Q: How can a small helical binder grip a surface that mixes greasy side chains, exposed backbone and charged groups? The target is CD-NTase-associated protein 12/Pycsar effector protein TIR domain-containing protein, from Chryseobacterium taklimakanense.

Target: MQSPDPALIFEQNTDKTRVLVTGNTPGISELLTKIIDFCGKDLDYIFADGHSRSVGSDFLILELNDASTAGNFRPTVVFIATENSNDDFSGVLRNIVAGGILIYNENDGNVANAVDLSENYFRKLPYAKPETNGNYLKTEIGDIPVNFDPKIMAHIDGARLFCQQFGIMEEDFYEGLASL

Starting binder: MSEKEKKSLMQEAFNLLNKEMEKKEEQIIHPNHKQFKLQQKFFEEFGEAVKNGASQEKLEELLNQFVKDMKEEGFEFSKEFIEEFLKIIKKYHS

Predicted structure:
């Protein structure tokens, strides 16, 4: 399967707010698309696993998992969904559109260090693994029963912050999450 | 301005913007597509102007236009933000 050319996609979408999802976390696309769809948000997206939608949105969400080239997409919003990554994200960080937003796992030391060293101008939205009690996710609106792969659980708060950028508020996010 | 001063100006301006945006998000106010595009345009134009050694008056003009354009798109910056941004510009031109 051919990987998309990030620079070409940028050139074709300069008029959009471009949104990058990266980190090669299995299941992230299913999580994000199901919540976006549950909440009725009409967003364009293309994920690496084949989830795609084109409705003519002002936003384009693109998953690109090659950290060395993903920054050529020149995104405004970036979600780095990683744990203990060995990838070099400096190119992604350098190419975030100035005034943009970065959502990243504060406990991924390699990524957190790259963020600290970046000279680019973006807002930093660090997240951590959410608190759980058995099969319940502890949230500010109460305990929510969940049955997710541990790798996805690590990124729930990142996904919440990500969805907030499209007007999906906390209550709606957790309602969507509980419906999965 | 020296190259070091140009970097410091841009960093201070951006840190101030981040602080303002955190306040707005506590009030459940998130930028929309047009506001993201206006922010991108402003930092590209302001950054280029700083790089080229633009006058205090030019930088203030760019800031004022950005504030006006954002307000027309429904995003109003606090007076404190505007005042502090102007102080940052003046700091590097005095």

A: It must cover the greasy parts without stranding polar groups. We can rank variants against the baseline, the best design so far. All structures and binding effects here are computed, not measured, and may be mistaken.

Q: Binder Phe14 rests against target Tyr121 and Phe122, and binder Phe36 against target Thr17, Phe59, Thr76 and Ile101. With Phe14 to Arg and Phe36 to Ile, does the hold change?

A: Yes, it is predicted to loosen greatly. No reliable pose emerges, but losing both rings probably strips away hydrophobic packing.

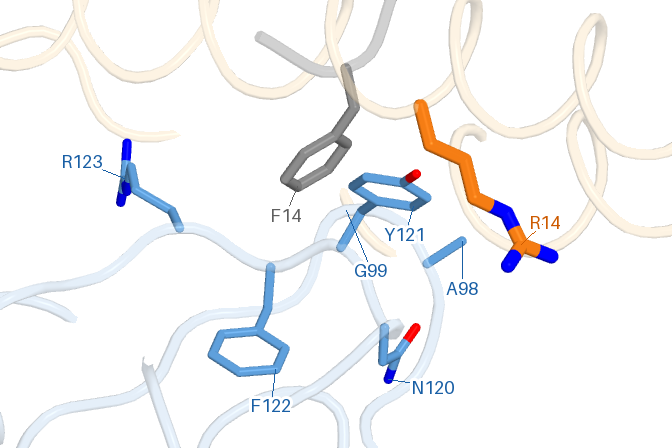
Binder Phe14 to Arg near target Tyr121 and Phe122, with the old side chain gray, the new orange and target residues blue. Only one of the repeated predictions is pictured each time, with dashes for its possible hydrogen bonds; a bond that most other predictions lack is treated as absent in the text.

Q: Binder Glu25 forms a salt bridge with target Arg123. Do Glu25 to Gln, Phe14 to Tyr and Phe36 to Asn make a stronger binder?

A: No, a far weaker one in the prediction, with its placement uncertain. Added polarity at greasy positions or the missing charge could be responsible.

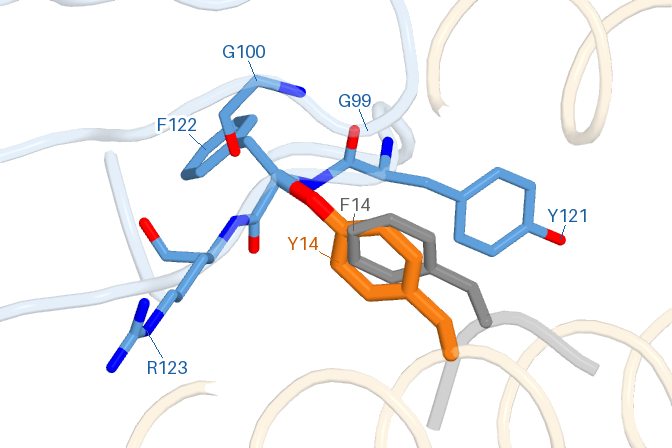
Binder Phe14 to Tyr near target Tyr121 and Phe122.

Q: Binder His33 hydrogen-bonds to target Asp15 and Thr17 and touches Lys16, Asp58 and Phe59; binder Gln40 meets target Val97. I can only afford improvements. Does His33 to Asn with Gln40 to Val qualify?

A: It doesn't; predicted binding is flat. Val40 keeps that contact, but Asn33 has no steady partner and the binder shifts. The contacts don't explain why this costs so little.

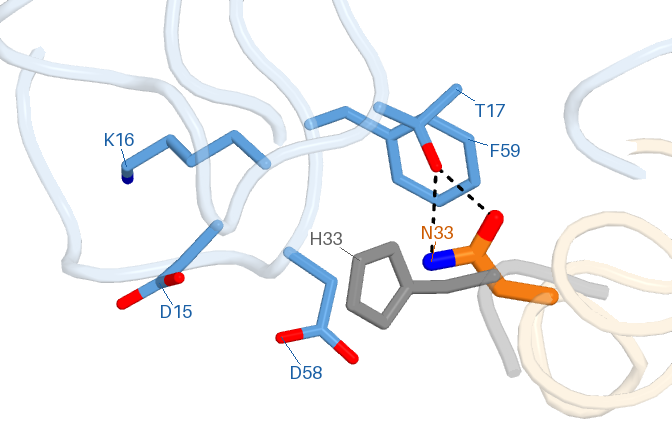
Binder His33 to Asn near target Asp15, Thr17 and Asp58.

Q: Binder Lys7 pairs with target Glu119. Should Lys7 to Asn, with Phe36 to Ser in the greasy patch, bind worse than the baseline?

A: Yes, it is expected to, and no dependable pose results. Every round replacing Phe36 suffers, suggesting its ring matters, though none changes it alone.

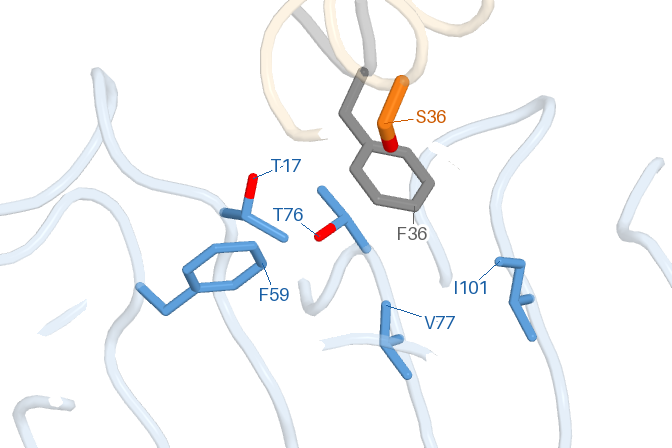
Binder Phe36 to Ser near target Phe59, Thr76 and Ile101.

Q: Briefly, how do Glu25 to Asp and Gln40 to Tyr, facing target Arg123 and Val97 respectively, change binding?

A: They erode predicted binding. Without a trustworthy pose, the cause stays open; tyrosine may be too bulky there.

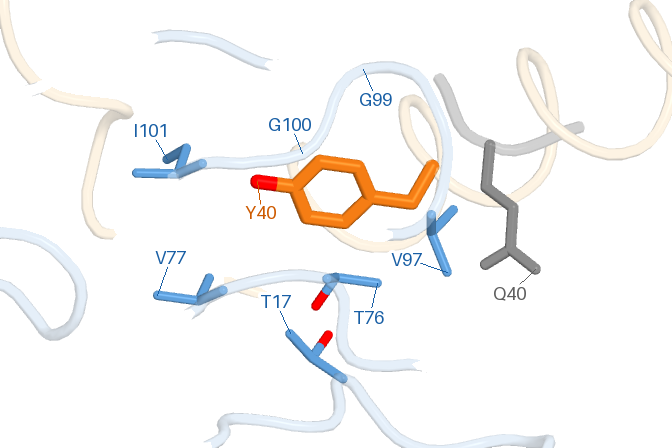
Binder Gln40 to Tyr near target Thr76 and Val97.

Q: In the binder's loop, Ile28 leans on target Met169, while His30 grazes target Gln164. Is Ile28 to Gly with His30 to Phe neutral?

A: No, it is modelled as highly beneficial and becomes the baseline. Gly28 hardly reaches Met169, but Phe30 covers target Gln164, Gly167 and Met169. Elsewhere, binder Leu17 and Asn18 engage target Arg123, binder Gln39 hydrogen-bonds to target Gly99's backbone, and binder Lys7 loses its salt bridge. Glycine's flexibility may help the ring settle, though their contributions can't be separated.

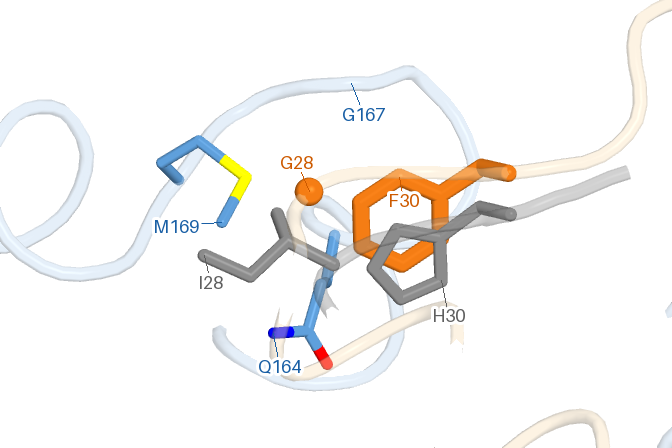
Binder His30 to Phe and Ile28 to Gly near target Gln164, Gly167 and Met169.

Q: Binder Gln11 skims target Tyr121, Glu25 pairs with target Arg123, and Phe43 covers target Ala98 and Gly99. With Gln11 to Asp, Glu25 to Asp and Phe43 to Trp, is the hold any different?

A: Yes, it is predicted to hold better, and all three carry forward. Asp11 touches and hydrogen-bonds to Tyr121, Asp25 keeps the salt bridge, and Trp43 sits on Ala98. The new bond may help, although the contacts just gained by binder Leu17, Asn18 and Gln39 fade.

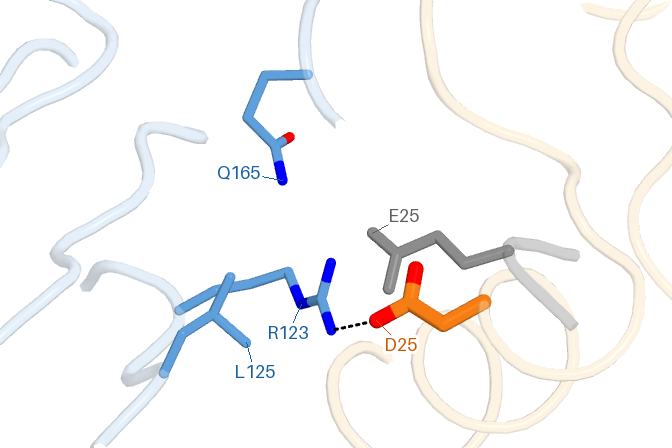
Binder Glu25 to Asp near target Arg123.

Q: Binder Leu17 now lacks a steady partner, and Gln39 only brushes target Ala98 and Gly99. Do Leu17 to Tyr and Gln39 to Thr make a stronger binder?

A: Yes, stronger as computed, and both join the baseline. Tyr17 lies against target Arg123, while Thr39 stays peripheral. Binder Asn18 regains its hydrogen bond, and Trp43 reaches target Gly99. Aromatic rings suit arginine's flat, charged end, which may explain the gain.

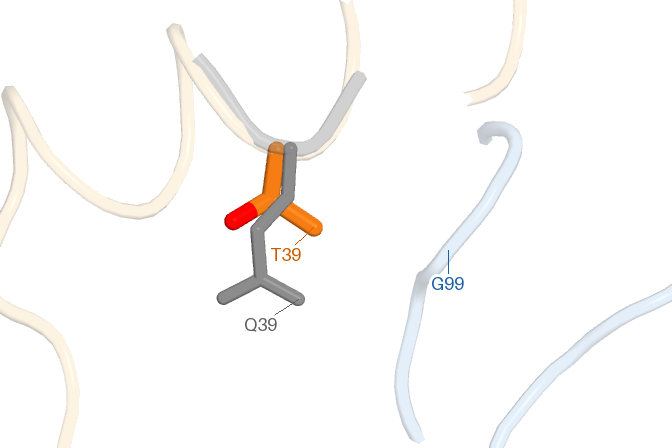
Binder Gln39 to Thr near target Gly99.

Q: Binder Met21 touches target Arg123, and Gln40 still meets target Val97. Does Met21 to Trp with Gln40 to Phe earn a place in my budget?

A: It doesn't; predicted binding goes down. Trp21 keeps its partner and Phe40 reaches target Thr76, Val97 and Gly99, but binder Phe36 loses Thr76 and binder Asn18 its hydrogen bond. The larger rings may crowd useful neighbours.

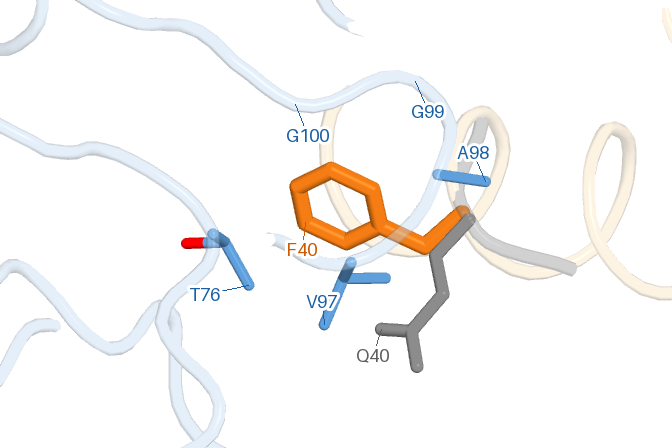
Binder Gln40 to Phe near target Thr76, Val97 and Gly99.

Q: Binder Phe30 contacts target Gln164 and Met169, and Trp43 covers target Ala98 and Gly99. Should Phe30 to Tyr with Trp43 to Thr bind worse?

A: Yes, worse than the baseline, by prediction. Tyr30 keeps both contacts and adds a hydrogen bond to Gln164, but binder Thr43 and Phe14 both lose Gly99. Reduced coverage there may outweigh the bond.

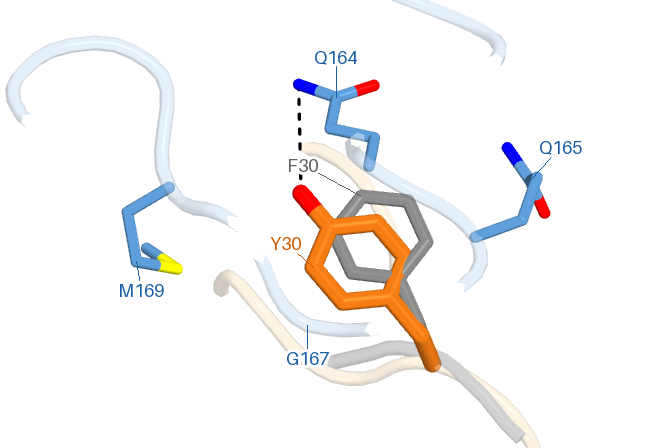
Binder Phe30 to Tyr near target Gln164 and Met169.

Q: Binder Gly28 and Pro31 only graze target Met169 and Gln165, respectively. What do Gly28 to Asn and Pro31 to Ser do?

A: They erode modelled binding. Asn28 finds no lasting partner and Ser31 makes only glancing contacts. Binder Ile29 gains Met169, but Phe30 loses target Gln164. Glycine and proline probably help shape this loop.

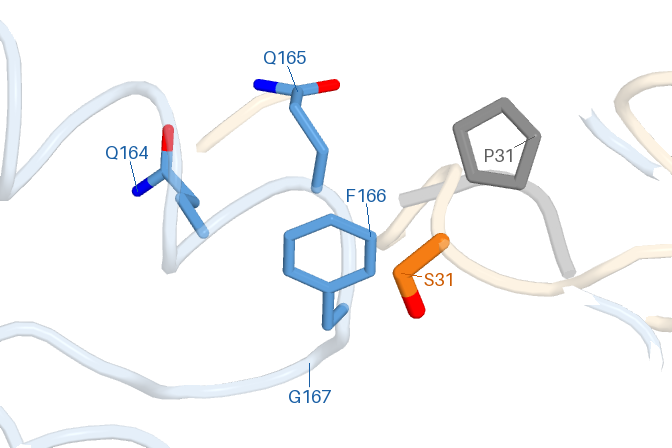
Binder Pro31 to Ser near target Gln164, Gln165 and Phe166.

Q: Binder Met10 rests on target Tyr121, and His33 sits among target Asp15, Lys16, Thr17, Asp58 and Phe59. Is Met10 to Arg with His33 to Arg neutral?

A: Yes, neutral in the prediction, so the baseline stays. Arg10 still meets Tyr121. Arg33 gains a salt bridge to Asp58 but loses Thr17 and Phe59, perhaps an even trade.

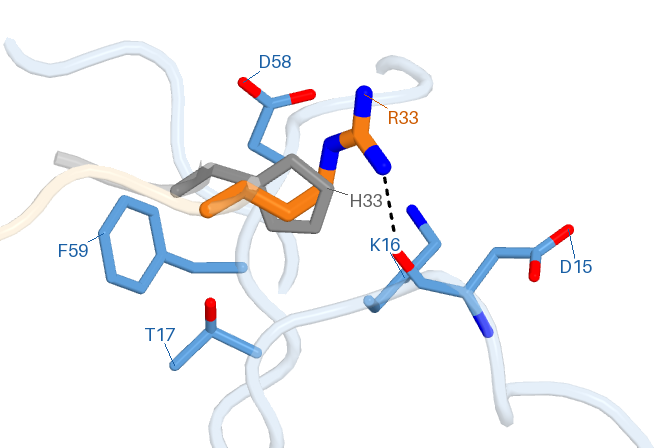
Binder His33 to Arg near target Asp15, Lys16 and Asp58.

Q: Binder Asn18 hydrogen-bonds to target Arg123, which binder Glu22 scarcely reaches. Do Asn18 to Thr and Glu22 to Asp alter the hold?

A: Not really; it is predicted to match the baseline, which stands. Thr18 gives up the bond while Asp22 forms a salt bridge with Arg123, possibly compensating.

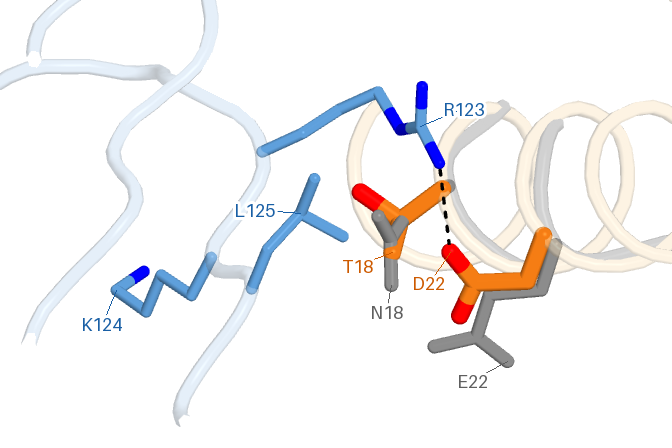
Binder Asn18 to Thr and Glu22 to Asp near target Arg123.

Q: Binder Phe30 lies on target Gln164 and Met169, and Gln40 on target Val97. Is the variant with Phe30 to Ile and Gln40 to Val stronger?

A: No, it is expected to bind about as well, and neither replacement is kept. Ile30 contacts target Gln164 and Gln165, and Val40 retains Val97. A nonaromatic hydrophobic residue may suffice in the loop.

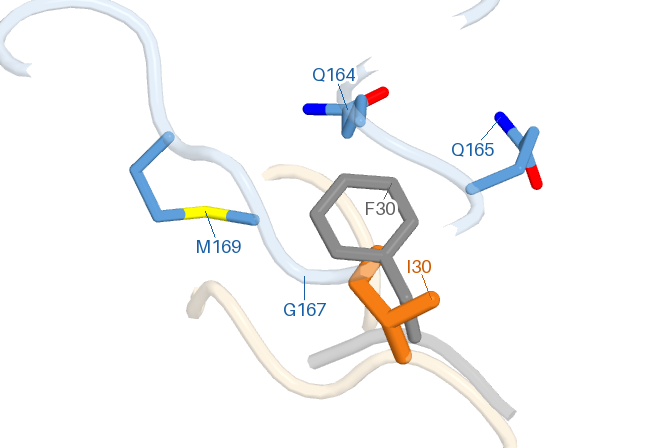
Binder Phe30 to Ile near target Gln164, Gln165 and Met169.

Q: Binder Asn18 bonds to target Arg123, while Thr39 skims target Ala98 and Gly99. Does Asn18 to Thr with Thr39 to Ile qualify as an improvement?

A: It doesn't; computed binding is flat. Thr18 loses the bond and Ile39 settles against Gly99. These effects may cancel, or both may be small.

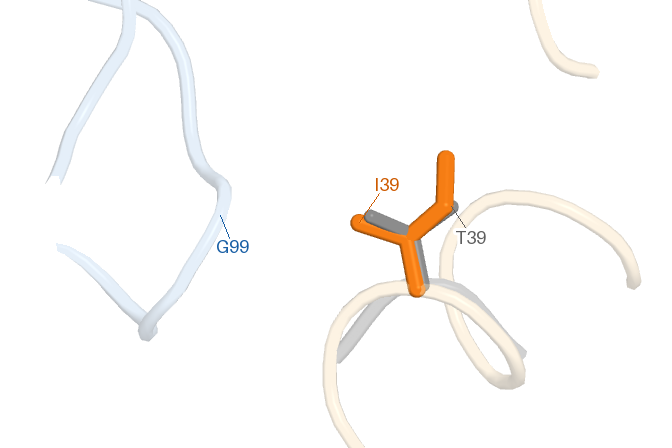
Binder Thr39 to Ile near target Gly99.

Q: Which design ranks highest?

A: The one carrying Gln11 to Asp, Leu17 to Tyr, Glu25 to Asp, Ile28 to Gly, His30 to Phe, Gln39 to Thr and Phe43 to Trp. It is predicted to bind far better than the start, with a confidently modelled interface.

Its sequence: MSEKEKKSLMDEAFNLYNKEMEKKDEQGIFPNHKQFKLTQKFWEEFGEAVKNGASQEKLEELLNQFVKDMKEEGFEFSKEFIEEFLKIIKKYHS

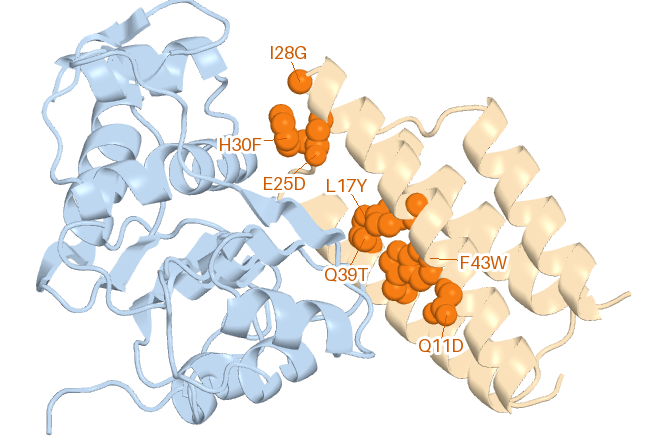
The whole complex, with the target pale blue, the binder pale orange and side chains that differ from the start as orange spheres.

Q: What does this target want from a binder?

A: Because replacements come in groups, individual roles are inferred. The predictions favor aromatic cover: binder Phe14 on target Tyr121 and Phe122, Phe36 in the patch around target Phe59 and Ile101, and Trp43 over target Ala98 and Gly99. They also favor surrounding target Arg123 with binder Tyr17, Met21 and an acid at position 25, and offering target Tyr121 a hydrogen-bond partner such as Asp11. The binder's loop fares best with a hydrophobic residue at 30, supported by Gly28 and Pro31.

Binder positions 18 and 33 appear tolerant. The predictions discourage small or polar residues at 36 and 43, bulky rings at 40, and giving up the loop's glycine and proline together.